# Minibinder design against a DUF985 domain-containing protein

The target is a DUF985 domain-containing protein from Actinomycetota.

Target sequence: MPSSFDDFAAHLGLQPLPVEGGRWAQSWRDETASAIYYLLVSPETSAPHRLDRLEIYAHHAGAPVRMLLLFPDGRISRPVLGPDVAAGQRPQVVVPAGVWQASVSTGEWSLLGTVVVPPYTDDCVEFRPAATLAAEWPGAAEDLTPWLA

Starting binder sequence: MREEIEEYASRLSESERSYLLQALRLLKRNFSKSPSRAEAVIEQLESMKLFREAGRFLRDQLRRFESDGDDERFREFIDAFEAALRR

Here is the predicted structure of the unmutated complex.
Amino acid sequence: MPSSFDDFAAHLGLQPLPVEGGRWAQSWRDETASAIYYLLVSPETSAPHRLDRLEIYAHHAGAPVRMLLLFPDGRISRPVLGPDVAAGQRPQVVVPAGVWQASVSTGEWSLLGTVVVPPYTDDCVEFRPAATLAAEWPGAAEDLTPWLA
Amino acid sequence: MREEIEEYASRLSESERSYLLQALRLLKRNFSKSPSRAEAVIEQLESMKLFREAGRFLRDQLRRFESDGDDERFREFIDAFEAALRR
């Protein structure tokens, strides 16, 4: 029997997101921004990547998402995208341009929304081997384990 | 190798072929910027059960490129792979 995430996938028209992972559908696009629904069903992940532009994440439903953010100045941030603000979660997380990002659901599934400003294109995304990222941000090596070959 | 790619492609559904075609386009774009970016795309494919075999074909070709610098052979392999996926 399909779970509740199967209903989201069917009704929102979600499809696999190549390379990065997860499932997505565009909900809005114009000259200023693009927006998507984004679903992570464990053990699917959002693999490490960075954009040359701003991305804003919103938690919509399901389990919180553990994010890993690797900043050009060497800083590492581990926000939890979710609704329990008293526990330190945040329902919105902003990923600045040039920051490496990776995400995993902390439960069976998480439904998110993201907005990219200016609109997302295939040219704006960069991938790098997880081992290379671990060498450049040694404090994140354990966090990067899901993506290490 | 051409026959192995064609046999592999024949086992995929249309949606799986569409996914892999999109991944190969990203691979070409990232390879044009650097081999390290191409490696990252290949690594992600290798981590996926359904596409692990495709990732290994691409890994072998990236290793050949790393050994001799023949970027044209690498691009030609991707083109052949795309052709097999399109039938």

All structures and binding effects described here are predicted by computation, not measured in the laboratory.

## 1. E39A

The binder's E39, in helix 3, rests against target P129. Shortening it to alanine leaves predicted binding essentially unchanged. A39 makes no lasting contact, which suggests that the contact with P129 contributes little from this position. The starting design remains the parent sequence.

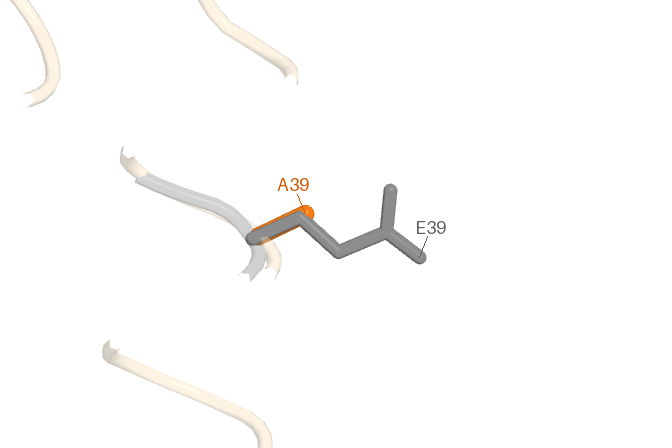
E39A, with the old binder overlaid on the new pose and no target residue close enough to draw; close-ups show old side chains in gray, new ones in orange and target residues in blue. Dashes in these pictures mark polar contacts in a single prediction; the text counts only contacts that most of the models share.

## 2. K33P

Binder K33, in helix 2, only grazes target D123. Proline here is predicted to weaken binding, and the variant has no reliable bound pose. Proline lacks a backbone amide hydrogen and may distort the helix, while also removing a positive charge near an aspartate. The change is dropped.

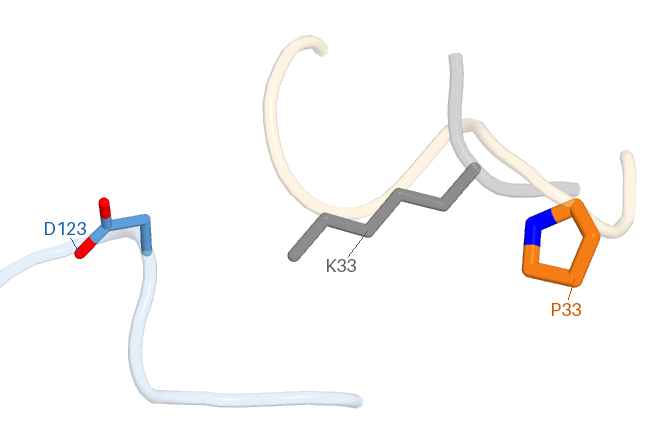
K33P with target D123.

## 3. R29N+Q44E

On the binder, R29 forms a salt bridge with target D123, while Q44 in helix 3 touches target V19 and hydrogen-bonds to its backbone. Together the changes are predicted to weaken binding and are set aside. The complex cannot be placed with confidence. Asparagine may be too short and polar to replace the arginine, and glutamate brings charge beside a hydrophobic valine, but their effects cannot be separated.

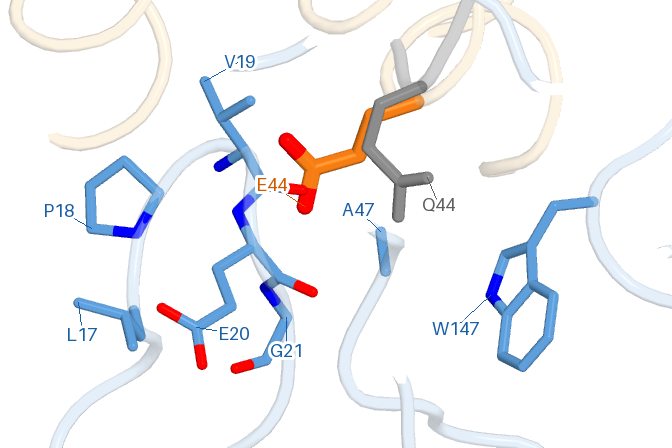
Q44E, overlaid on the earlier design's pose, with target residues including P18, V19 and A47.

## 4. E39W+Q44N

Binder E39 lies against target P129, and Q44 reaches the side chain and backbone of target V19. This pair is predicted to weaken binding, so the parent sequence stays. No dependable pose emerges. The shorter asparagine may fall short of V19, or tryptophan may crowd P129.

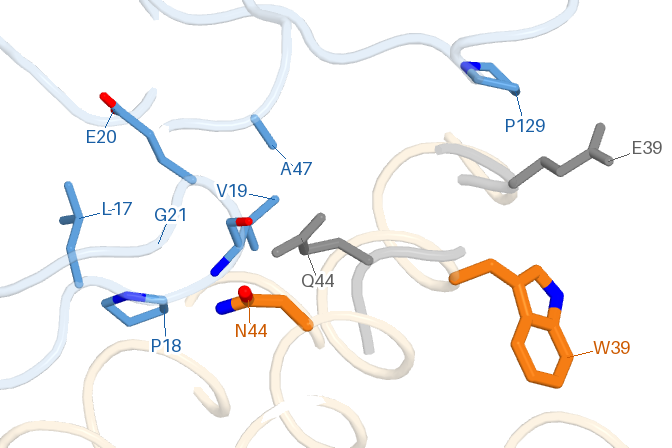
Q44N and E39W with target residues including V19, A47 and P129.

## 5. L26D+V41I

Binder L26 in helix 2 and V41 in helix 3 both contact target V19. The variant is predicted to weaken binding and is not kept. Its pose is uncertain. A carboxylate beside valine is a plausible cause, although the extra bulk of isoleucine could also contribute.

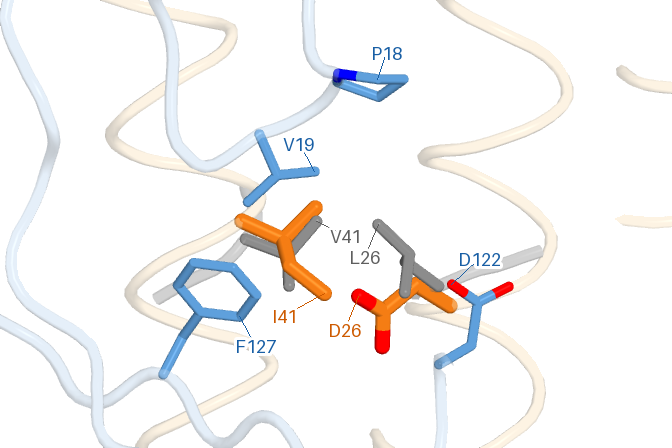
L26D and V41I, overlaid on the earlier design's pose, with target P18, V19, D122 and F127.

## 6. V41E

Binder V41 makes a hydrophobic contact with target V19. On its own, glutamate is predicted to weaken binding, leaving no well-defined pose. Burying its charge against a nonpolar surface would probably cost hydration with nothing gained in return. Valine is retained.

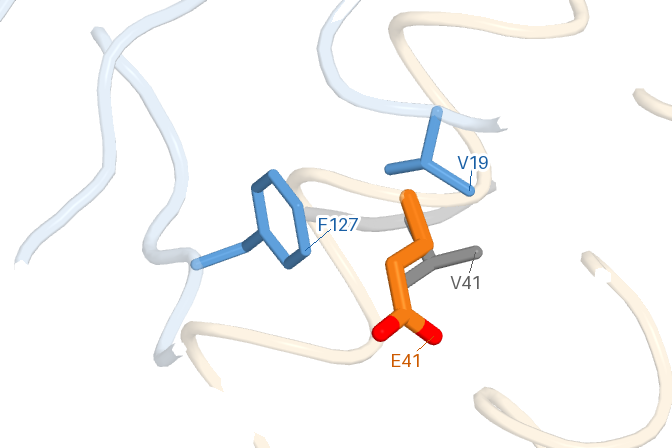
V41E, overlaid on the earlier design's pose, with target V19 and F127.

## 7. A40G

Binder A40, in helix 3, sits against target F127, R128 and P129. Removing its methyl group is predicted to strengthen binding greatly, and this variant becomes the parent sequence.

G40 only skims those residues, but contacts appear in helix 2. Binder N30 hydrogen-bonds to the backbone of target V125, and K33 lies along target D123 and bonds to its backbone. The methyl group may have been holding the binder away from the target. A closer fit would explain why glycine helps despite its usual cost to helix stability.

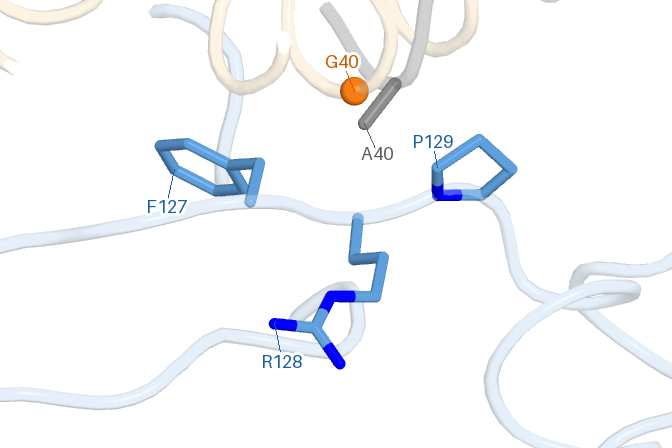
A40G with target F127, R128 and P129.

## 8. Y19V+K33N+Q44W

Binder Y19 covers target P16 and P18 and hydrogen-bonds to the backbone of target V19. K33 engages target D123, and Q44 now touches target V19 and A47. The combination is predicted to weaken binding sharply and is discarded. Without a credible pose, the cause is open. Valine gives up the aromatic surface and hydroxyl, asparagine lacks lysine's reach, and tryptophan may be too large.

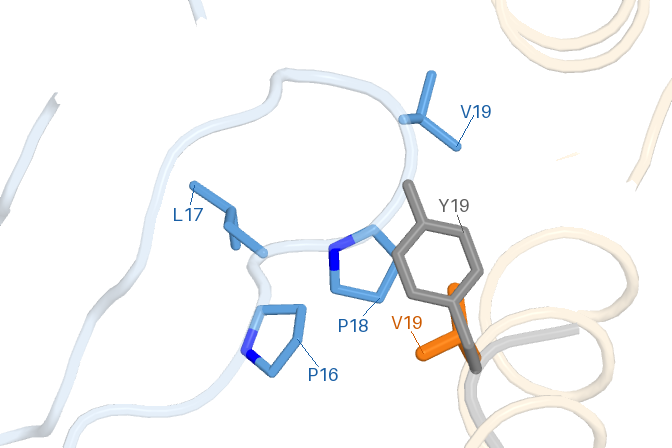
Y19V, overlaid on the earlier design's pose, with target P16, L17, P18 and V19.

## 9. L26F+R37K

In the parent sequence, L26 contacts target V19, D122 and F127, while R37 in helix 3 lies along target E126. Although they preserve hydrophobicity and charge, these changes are predicted to weaken binding substantially. No reliable pose remains, and neither is kept. Shape probably matters, since phenylalanine may overfill the leucine's space and lysine lacks arginine's broad guanidinium group.

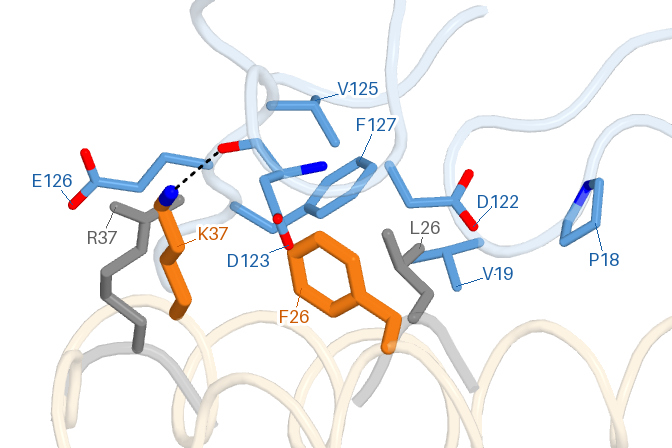
L26F and R37K with target residues including V19, D122, E126 and F127.

## 10. Q44L+E76D

Binder Q44 touches target V19 and A47, whereas E76, in helix 5, has no persistent contact. The pair is predicted to strengthen binding, and both changes enter the parent sequence.

L44 keeps the glutamine's partners and also reaches target F127, while D76 stays out of contact. Leucine's fit to this nonpolar patch is the likelier explanation, though the variant does not isolate it.

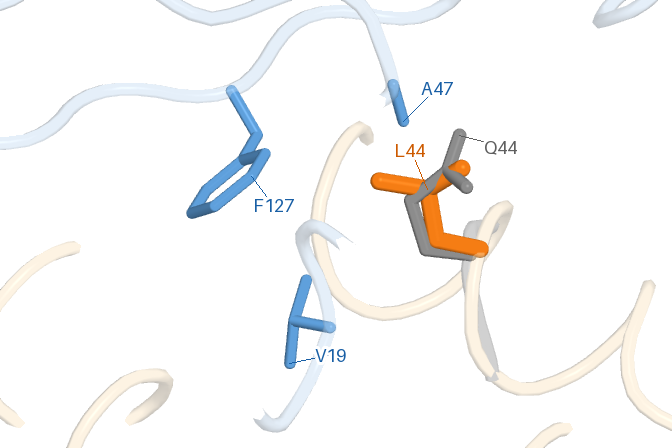
Q44L with target V19, A47 and F127.

## 11. L26E

Binder L26 sits against target V19, D122 and F127. With glutamate in its place, the variant is predicted to weaken binding severely and cannot be docked with confidence. The carboxylate would face both hydrophobic side chains and the like charge of D122, a probable double penalty. Leucine stays.

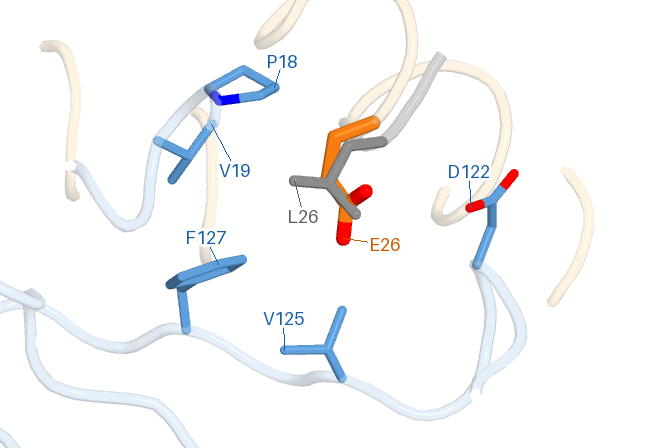
L26E with target P18, V19, D122, V125 and F127.

## 12. S13N+R29I+L45I

Binder R29 now leans on target D122, without its original salt bridge. Neither S13, in a loop, nor L45, in helix 3, makes steady contact. Together the changes are predicted to strengthen binding, giving a new parent sequence.

I29 touches both D122 and D123 of the target, N13 and I45 remain out of contact, and binder L26 loses touch with target F127. Isoleucine may fit well against the aspartates' carbon atoms, so a positive charge seems unnecessary here. The other changes could act through the binder's fold, and the credit cannot be divided.

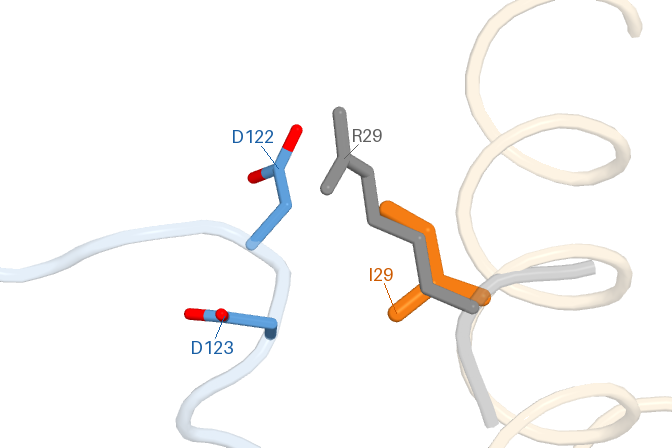
R29I with target D122 and D123.

## 13. L26R+E43L

Binder L26 contacts target V19 and D122. E43, in helix 3, rests on target P129 and hydrogen-bonds to the backbone of A130. The variant is predicted to weaken binding and is not adopted.

R26 touches target P18, V19 and F127 and forms hydrogen bonds with Y120 and the P18 backbone. However, L43 keeps only the P129 contact, and binder K33 lets go of target D123. These losses, or the cost of burying arginine, may outweigh the new bonds.

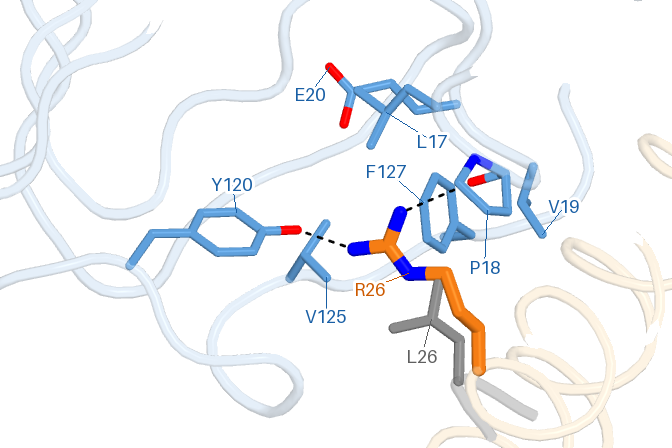
L26R with target residues including P18, V19, Y120 and F127.

## 14. N30Y+G40I+L44Y

Binder N30 now only brushes target V125, E126 and F127, and G40 skims F127, R128 and P129. L44 meets target V19, A47 and F127. Enlarging all three is predicted to weaken binding greatly, so the parent sequence stands. The pose becomes unreliable, probably through crowding around F127. Isoleucine at 40 is a suspect because even alanine fares worse than glycine, but either tyrosine could contribute.

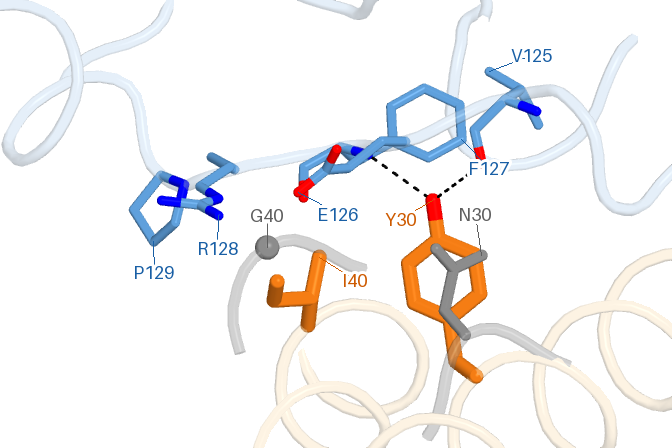
N30Y and G40I with target V125, E126, F127, R128 and P129.

## 15. R17K+E72Q

Neither binder R17 in helix 2 nor E72 in helix 5 holds a contact with the target. Predicted binding stays about level, and the changes are not kept. K17 and Q72 also make no lasting contact, which probably explains the tolerance.

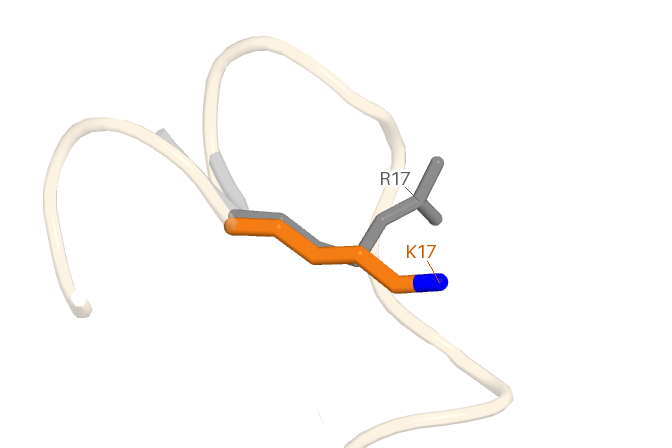
R17K, with no target residue near enough to show.

## 16. E72Q

Here binder E72, which has no steady target partner, is neutralized alone. The change is predicted to have little effect on binding and is left out. Q72 likewise makes no contact, suggesting that this charge matters little to the interface.

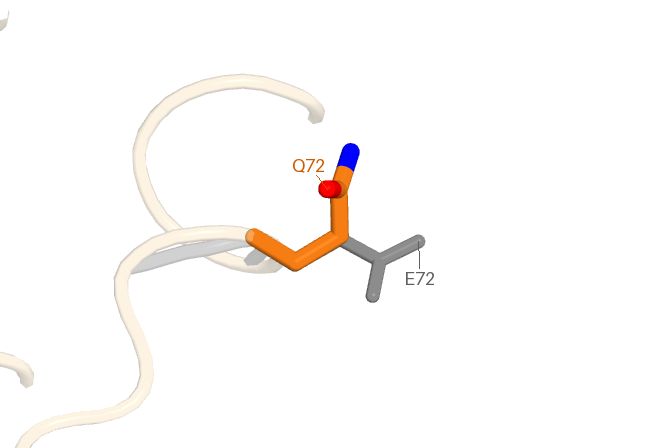
E72Q, with no target residue within drawing range.

## 17. R17K+S32Q+F51Y

Binder R17 and S32 in helix 2, and F51 in a loop, all lack persistent target contacts. The variant is predicted to bind about as well as the parent sequence, which is retained. The new side chains do not engage the target either. Binder L26 picks up target P18, apparently too small an adjustment to matter.

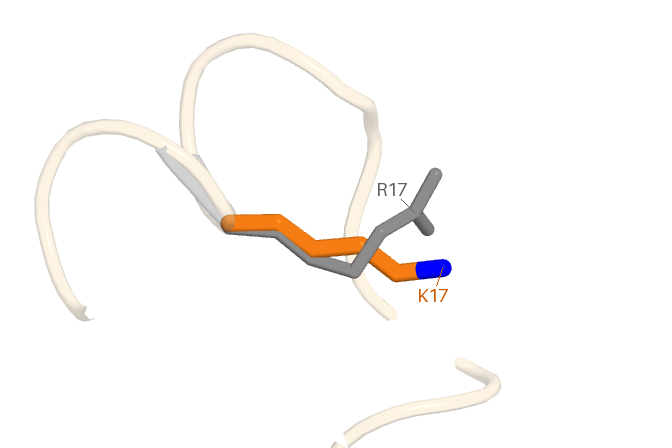
R17K, with no target residue close enough to appear.

## 18. R37I

Binder R37 lies along target E126 and hydrogen-bonds to the backbone of V125. Isoleucine is predicted to weaken binding dramatically, and arginine is kept.

I37 touches target E126 and R128 but cannot make that hydrogen bond. Binder K33 bonds to the V125 backbone instead, without rescuing the variant. Arginine's reach, hydrogen bonding and positive charge near E126 probably all suit this site.

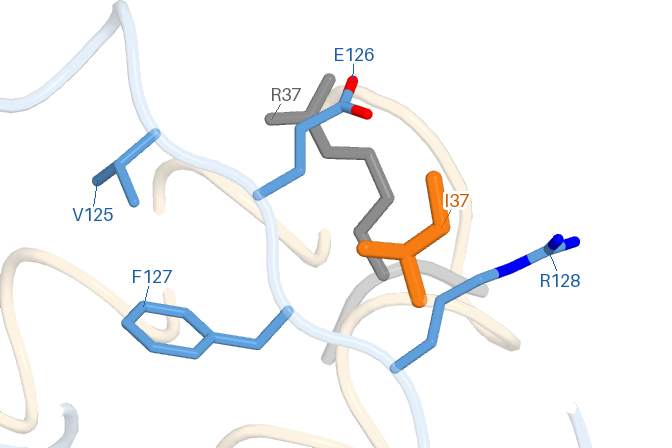
R37I with target V125, E126, F127 and R128.

## The final design

The best design is variant 12, which carries S13N+R29I+A40G+Q44L+L45I+E76D. It has a confidently modelled interface and is predicted to bind far more strongly than the starting design.

Final binder sequence: MREEIEEYASRLNESERSYLLQALRLLKINFSKSPSRAEGVIELIESMKLFREAGRFLRDQLRRFESDGDDERFRDFIDAFEAALRR

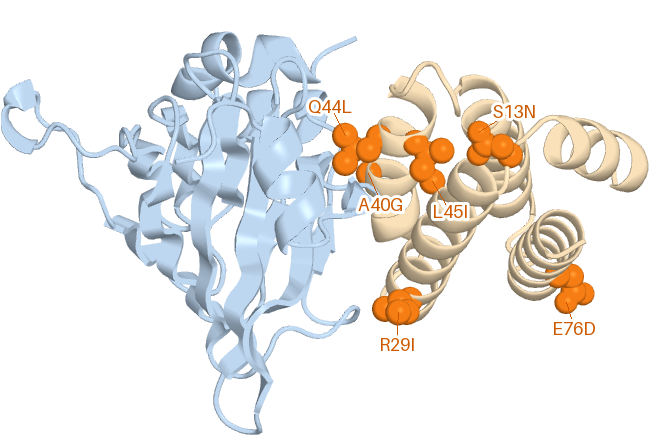
The final complex, with the target in pale blue, the binder in pale orange and side chains that differ from the start as orange spheres.

## What the target wants from a binder

The predictions favor a binder whose helices 2 and 3 cover two features of the target. The first is the nonpolar patch formed by V19, A47 and F127, met by medium-sized aliphatic side chains at binder L26, V41 and L44. Beside it, binder Y19 covers target P16 and P18, and Q22 also touches P18, though neither is tested alone. Glutamate at 26 or 41 is disfavored, and every variant with an aromatic residue at 26 or 44 fares worse, although always alongside other changes.

The second is the target stretch from D122 to A130. Here the predictions favor glycine at binder position 40, apparently to allow a close approach, and arginine at 37 beside target V125 and E126. In the final model, binder K33 and E43 bond to the target backbone, R25 forms a salt bridge with target D122, and I29 lies against D122 and D123. Proline at 33, isoleucine at 37 and added bulk at 40 are best avoided. Alanine at 39 and mild changes at 17, 32, 51 and 72 make little predicted difference.